The target is a lipocalin-like domain-containing protein from Bacteroidales.

Target sequence: MLSSTACSSDDETEKSEAFDYETTFLAHEWQISALYQRVGSIFIDVKEAPLFCSFTSDAISFSETTEVNHFDEGGKITQTTTEIIPCGHYTYLIKENKIQIDNQIFTITDNNGTLVLQNEDWKLVLVEK

Starting minibinder sequence: MTFEEALRRFPRAMRRLRDELMRLTGMSEEELERELRFIFDNSENPLNKQLLKRVMRYAREEQ

Every structure and every effect on binding described here is computed, with nothing measured.

What do K49G, K53F and R57K, in the binder's fourth helix, do to the starting design, our first template?

Result: The variant comes out behind in the prediction. Binder K49 and K53 both form salt bridges with target E64, whereas glycine makes no steady contact and phenylalanine only leans against it. K57 preserves the bridge to target E48. Leaving E64 without its positive partners is a plausible cost.

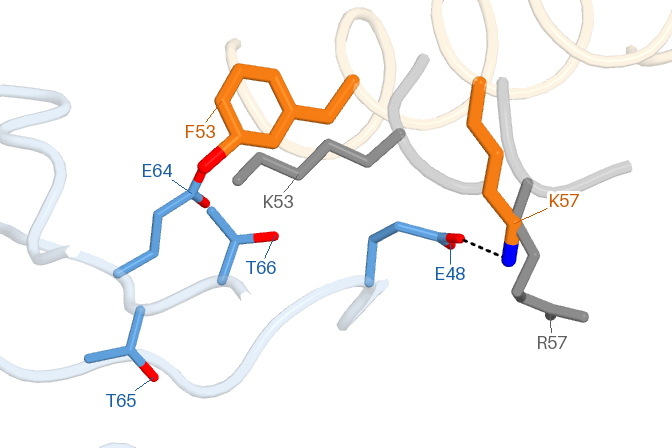
K53F and R57K near target E48 and E64, with old side chains gray, new ones orange and target residues blue. Each close-up shows one of several predicted models, with close polar atoms joined by dashes; only those that persist from model to model count as bonds in the text.

How do Q50W, R54K and R57L fare in the same helix?

Result: They land far behind in the prediction, with no dependable binding pose. In the template, binder Q50 hydrogen-bonds to the backbone of target E48, while both arginines pair with its carboxylate. Disturbing this polar network may be responsible.

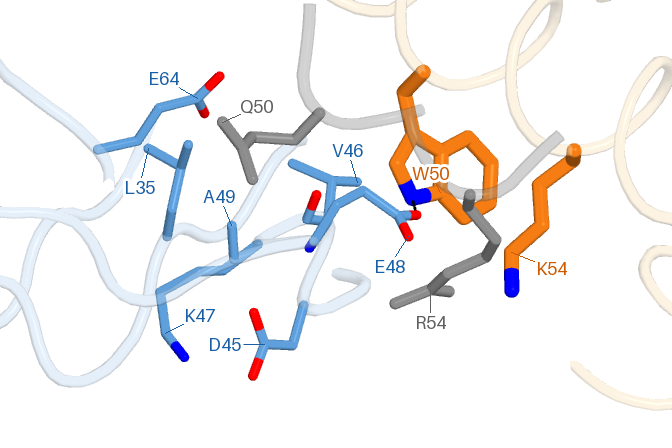
Q50W and R54K near target L35, D45, V46 and E48.

What about P46F, in the loop before helix 4, with N48Q and L51E in the helix itself?

Result: The prediction puts this round far behind. Binder F46 retains proline's contacts with target F62 and C87 but loses Y90. Q48 lacks asparagine's hydrogen bond to target Q37, and E51 sets a charge against nonpolar target V46. Any of these could contribute.

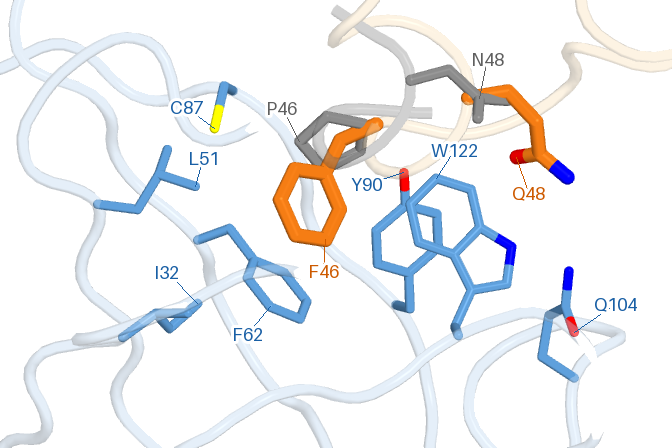
P46F and N48Q near target F62, C87, Y90 and W122.

Where do K49H, R54Y and R57K leave helix 4?

Result: The variant finishes far behind in the prediction. Binder H49 gives up the salt bridge to target E64. Y54 still lies against target V46 and E48, but without arginine's bridge to E48 or its hydrogen bond to the D45 backbone. K57 stays paired with E48, so the other two mutations are likelier causes.

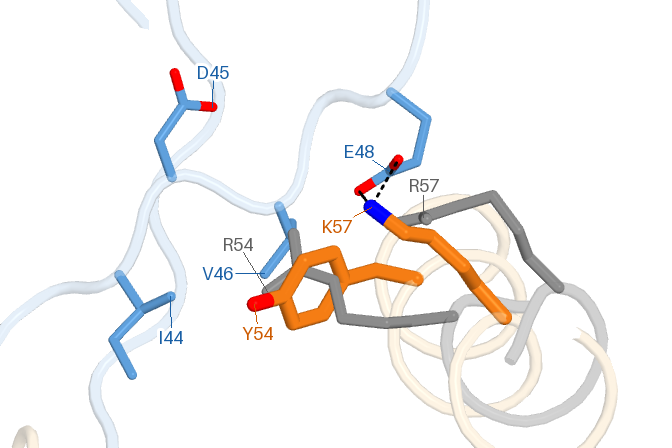
R54Y and R57K near target D45, V46 and E48, with the old binder laid onto the new pose.

What happens with L24Q alone, in helix 2?

Result: It comes out far behind in the prediction, and the pose becomes uncertain. Binder L24 rests against I44 on a target strand. Glutamine's polar amide is presumably a poor replacement in that hydrophobic contact.

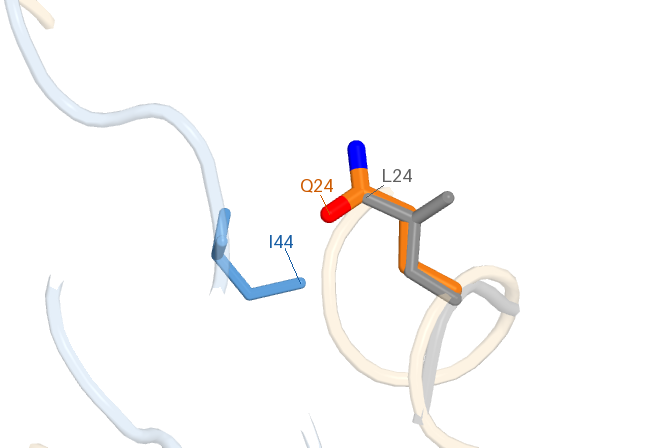
L24Q beside target I44, with the variant laid onto the template's pose.

And Q50Y by itself, in helix 4?

Result: Tyrosine comes out behind in the prediction. It touches target L35 and V46 but drops glutamine's hydrogen bond to the E48 backbone. Binder P46 also leaves target F62, C87 and Y90 for W122, suggesting that the ring shifts the nearby loop.

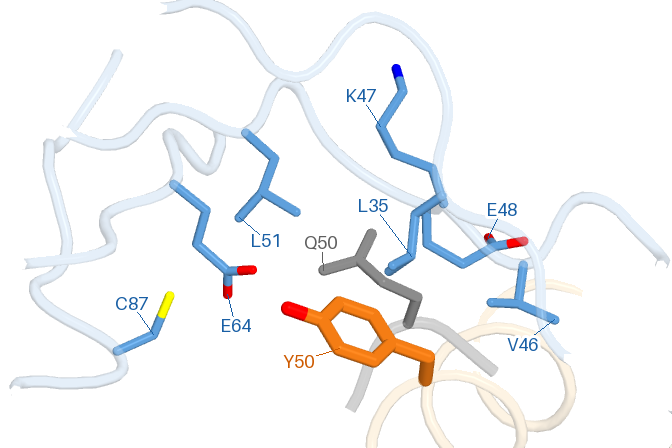
Q50Y near target L35, V46 and E48.

What follows from L21I in helix 2, P46A in the loop and Q50R in helix 4?

Result: This combination comes out ahead in the prediction and becomes the template. Binder R50 lies along target L35, V46 and W122 and forms a salt bridge with E64, a natural fit for a long chain with a charged tip. A46 trades proline's packing for a backbone hydrogen bond to target Y90, while I21 leaves target I44 and just grazes V39. The credit cannot be divided among them.

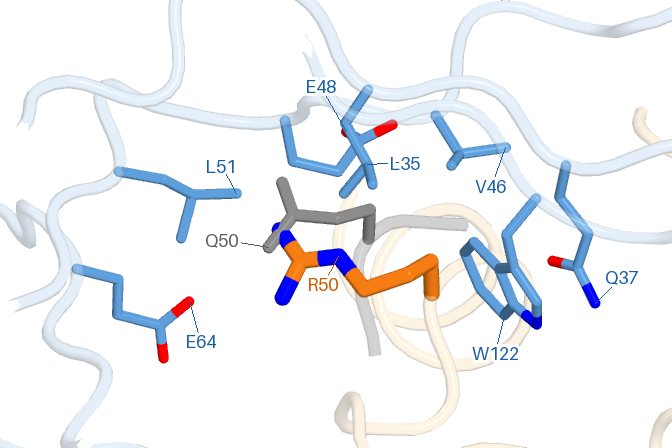
Q50R near target L35, V46, E64 and W122.

How does this template respond to E44R and N45L in the loop, plus R50A?

Result: The variant trails in the prediction. Binder positions 44 and 45, previously little involved, now reach target Y90, R44 through a backbone hydrogen bond and L45 through packing. A50, however, keeps only target V46. Losing arginine's reach to L35, W122 and E64 probably outweighs the gains.

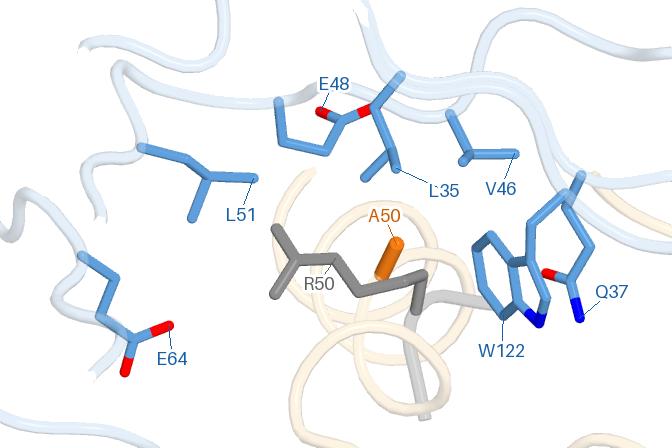
R50A near target L35, V46, E64 and W122.

What do T25V in helix 2, E35Y in helix 3 and N45S in the loop bring?

Result: In the prediction they fall far behind, with no reliable placement. In the template, binder T25 sits against target I42, E35 hydrogen-bonds to the backbone of target G40, and N45 makes only glancing contact. Valine resembles threonine in shape but lacks its hydroxyl. The contacts do not identify a cause.

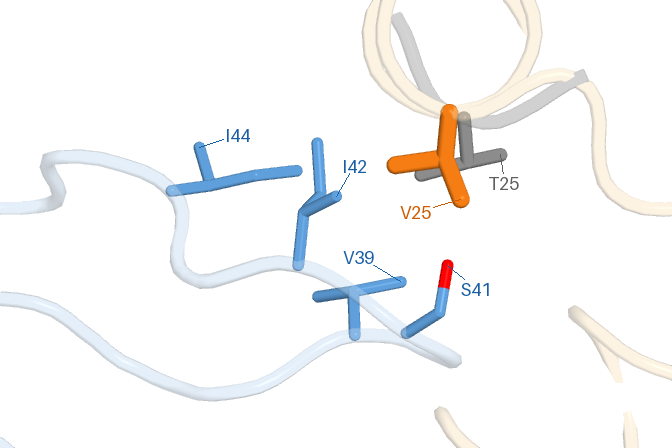
T25V near target V39, I42 and I44.

What does T25Y do on its own?

Result: It ends far behind in the prediction, leaving the pose in doubt. Binder T25 is a compact side chain against target I42, and a tyrosine ring may be too large for that space.

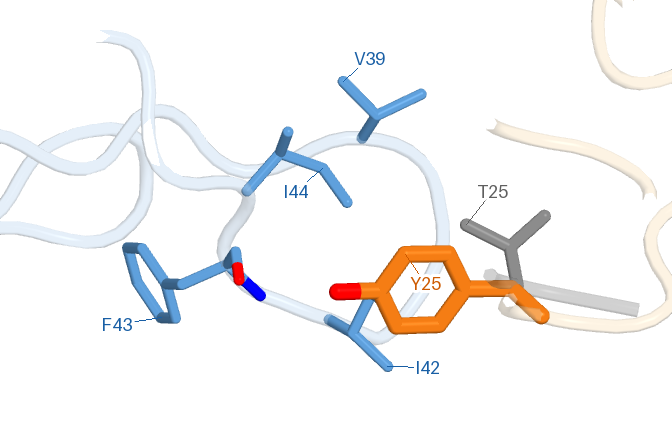
T25Y near target V39, I42 and I44, with the variant laid onto the template's pose.

What of I39D, in helix 3?

Result: The prediction places it far behind and finds no trustworthy pose. Binder I39 only brushes target Q37, R38 and V39, so lost contacts explain little. Aspartate may bury a charge or destabilize the binder's own helix.

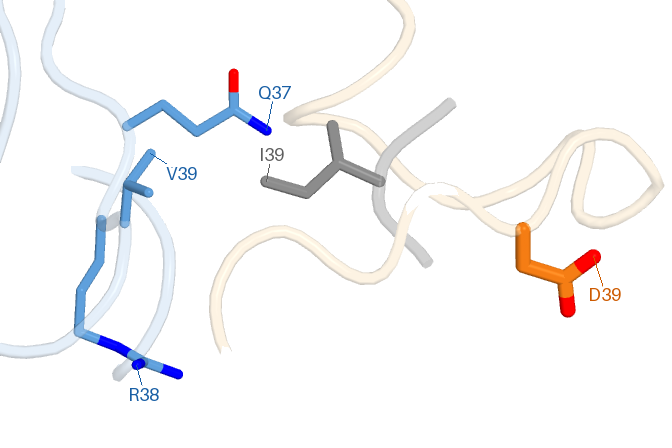
I39D near target Q37, R38 and V39, with the variant laid onto the template's pose.

How does A46F play out in the loop?

Result: It moves ahead in the prediction and is the new template. Binder F46 keeps the backbone hydrogen bond to target Y90 and adds packing against F62, C87 and Y90, apparently filling a hydrophobic patch that alanine leaves open. Binder N45 also gains a hydrogen bond to target D102. F46 appeared in the third round too, but with other mutations and another template.

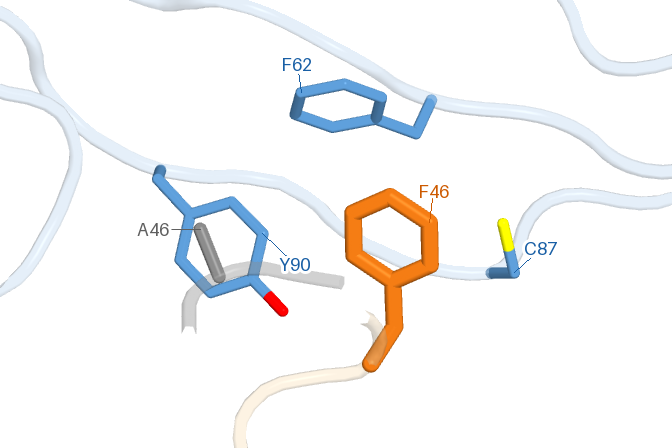
A46F near target F62, C87 and Y90, with the old binder laid onto the new pose.

What comes of L24Q, E35H and R50Q, spread over helices 2, 3 and 4?

Result: Together they slip behind in the prediction. Binder Q50 still touches target L35 and V46 but loses arginine's backbone hydrogen bonds and its bridge to E64. H35 swaps the hydrogen bond to target G40 for packing against V39 and G40. Q24 skims target I42 and I44, and its earlier showing alone makes it a suspect.

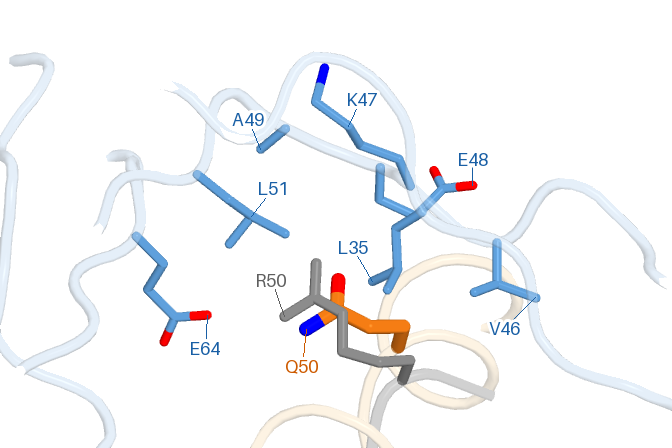
R50Q near target L35, V46, K47 and E64.

What happens when L24I and R50M, in helices 2 and 4, join F46E in the loop?

Result: The round comes out far behind in the prediction, without a settled pose. Binder E46 replaces the ring against target F62, C87 and Y90 with a charge, and M50 cannot form a salt bridge with target E64. Both look more disruptive than changing L24, which only grazes target I42 in this template.

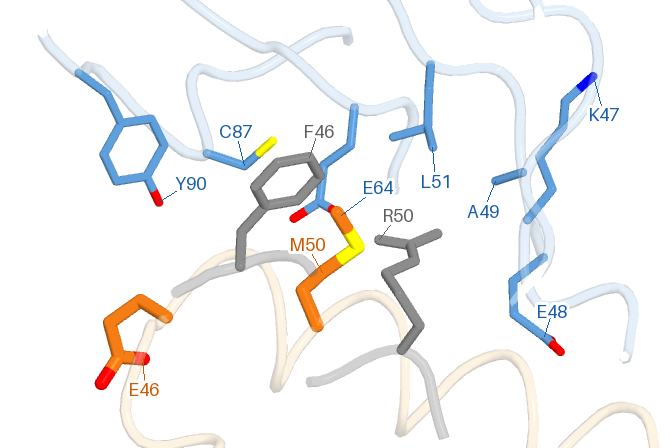
R50M and F46E near target E64, C87 and Y90, with the variant laid onto the template's pose.

How about M27F, in the loop after helix 2, with L47F and R50V in helix 4?

Result: These sit far behind in the prediction, and their placement is unclear. Binder M27 covers target V39 and G40, while L47 fits against L35 and W122. Rigid rings may crowd either site, and valine has neither arginine's reach nor its polar tip.

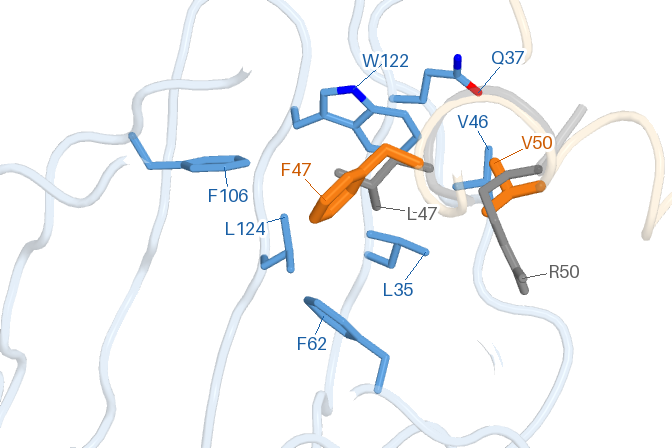
R50V and L47F near target L35, V46 and W122.

What is the effect of E35R in helix 3, with L47I and R50K in helix 4?

Result: The prediction leaves them far behind, with no convincing pose. E35R reverses the binder's charge beside target G40. Isoleucine branches differently from leucine against target L35 and W122, and lysine offers fewer hydrogen-bond donors than arginine. Which matters most is unresolved.

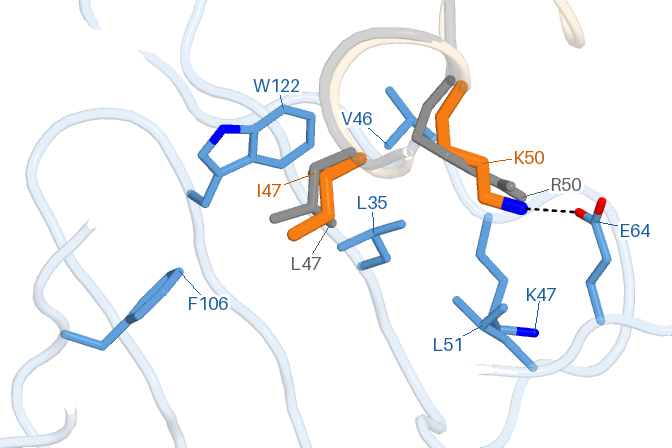
R50K and L47I near target L35, V46, E64 and W122.

And what do E35H in helix 3, F46P in the loop and R50Q in helix 4 do together?

Result: They come out ahead in the prediction and are carried forward. Binder H35 rests against target Q37 and V39 in place of the hydrogen bond to G40, and P46 covers F62, C87 and Y90 as phenylalanine did. Q50 gives up the E64 salt bridge but hydrogen-bonds to the backbone of target E48 and A49. E35H and R50Q came out behind with L24Q and F46, so their value seems to depend on the surrounding residues.

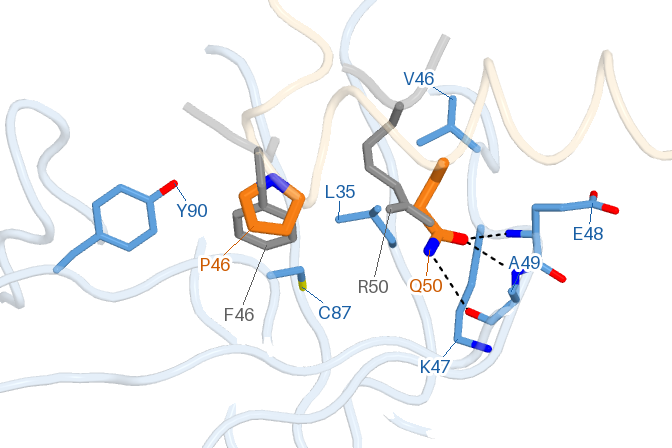
R50Q and F46P near target L35, E48, A49, C87 and Y90.

That design is the best overall: MTFEEALRRFPRAMRRLRDEIMRLTGMSEEELERHLRFIFDNSENPLNKQLLKRVMRYAREEQ

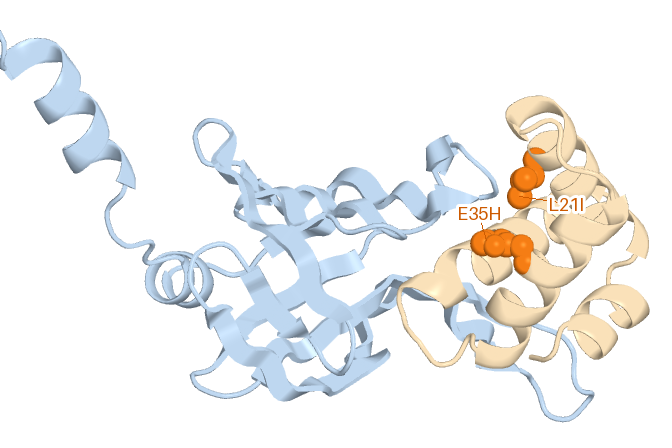
The final complex, with the target pale blue, the binder pale orange and side chains that differ from the start as orange spheres.

It comes out far ahead of the start in the prediction, with a confidently modelled interface. Because positions 46 and 50 return to their original residues, only L21I and E35H distinguish it, and neither is tested alone.

So what does this target want? The predictions favor compact, largely nonpolar binder side chains against target V39, I42 and I44, supplied by I21, L24 and T25, with M27 over V39 and G40 and with H35 and I39 beside Q37. Binder position 46 suits proline or phenylalanine against target F62, C87 and Y90. Leucines at 47 and 51 serve target L35, W122, L124 and V46. Position 50 does best with a long side chain ending in a polar group, glutamine or arginine depending on context. Binder K49, K53, R54 and R57 provide positive charge for target E64 and E48.

The single mutations argue for avoiding glutamine at binder position 24, tyrosine at 25 or 50, and aspartate at 39. The combined rounds, less conclusively, warn against acidic side chains at 46 or 51, replacing L47, and stripping positive charge from helix 4.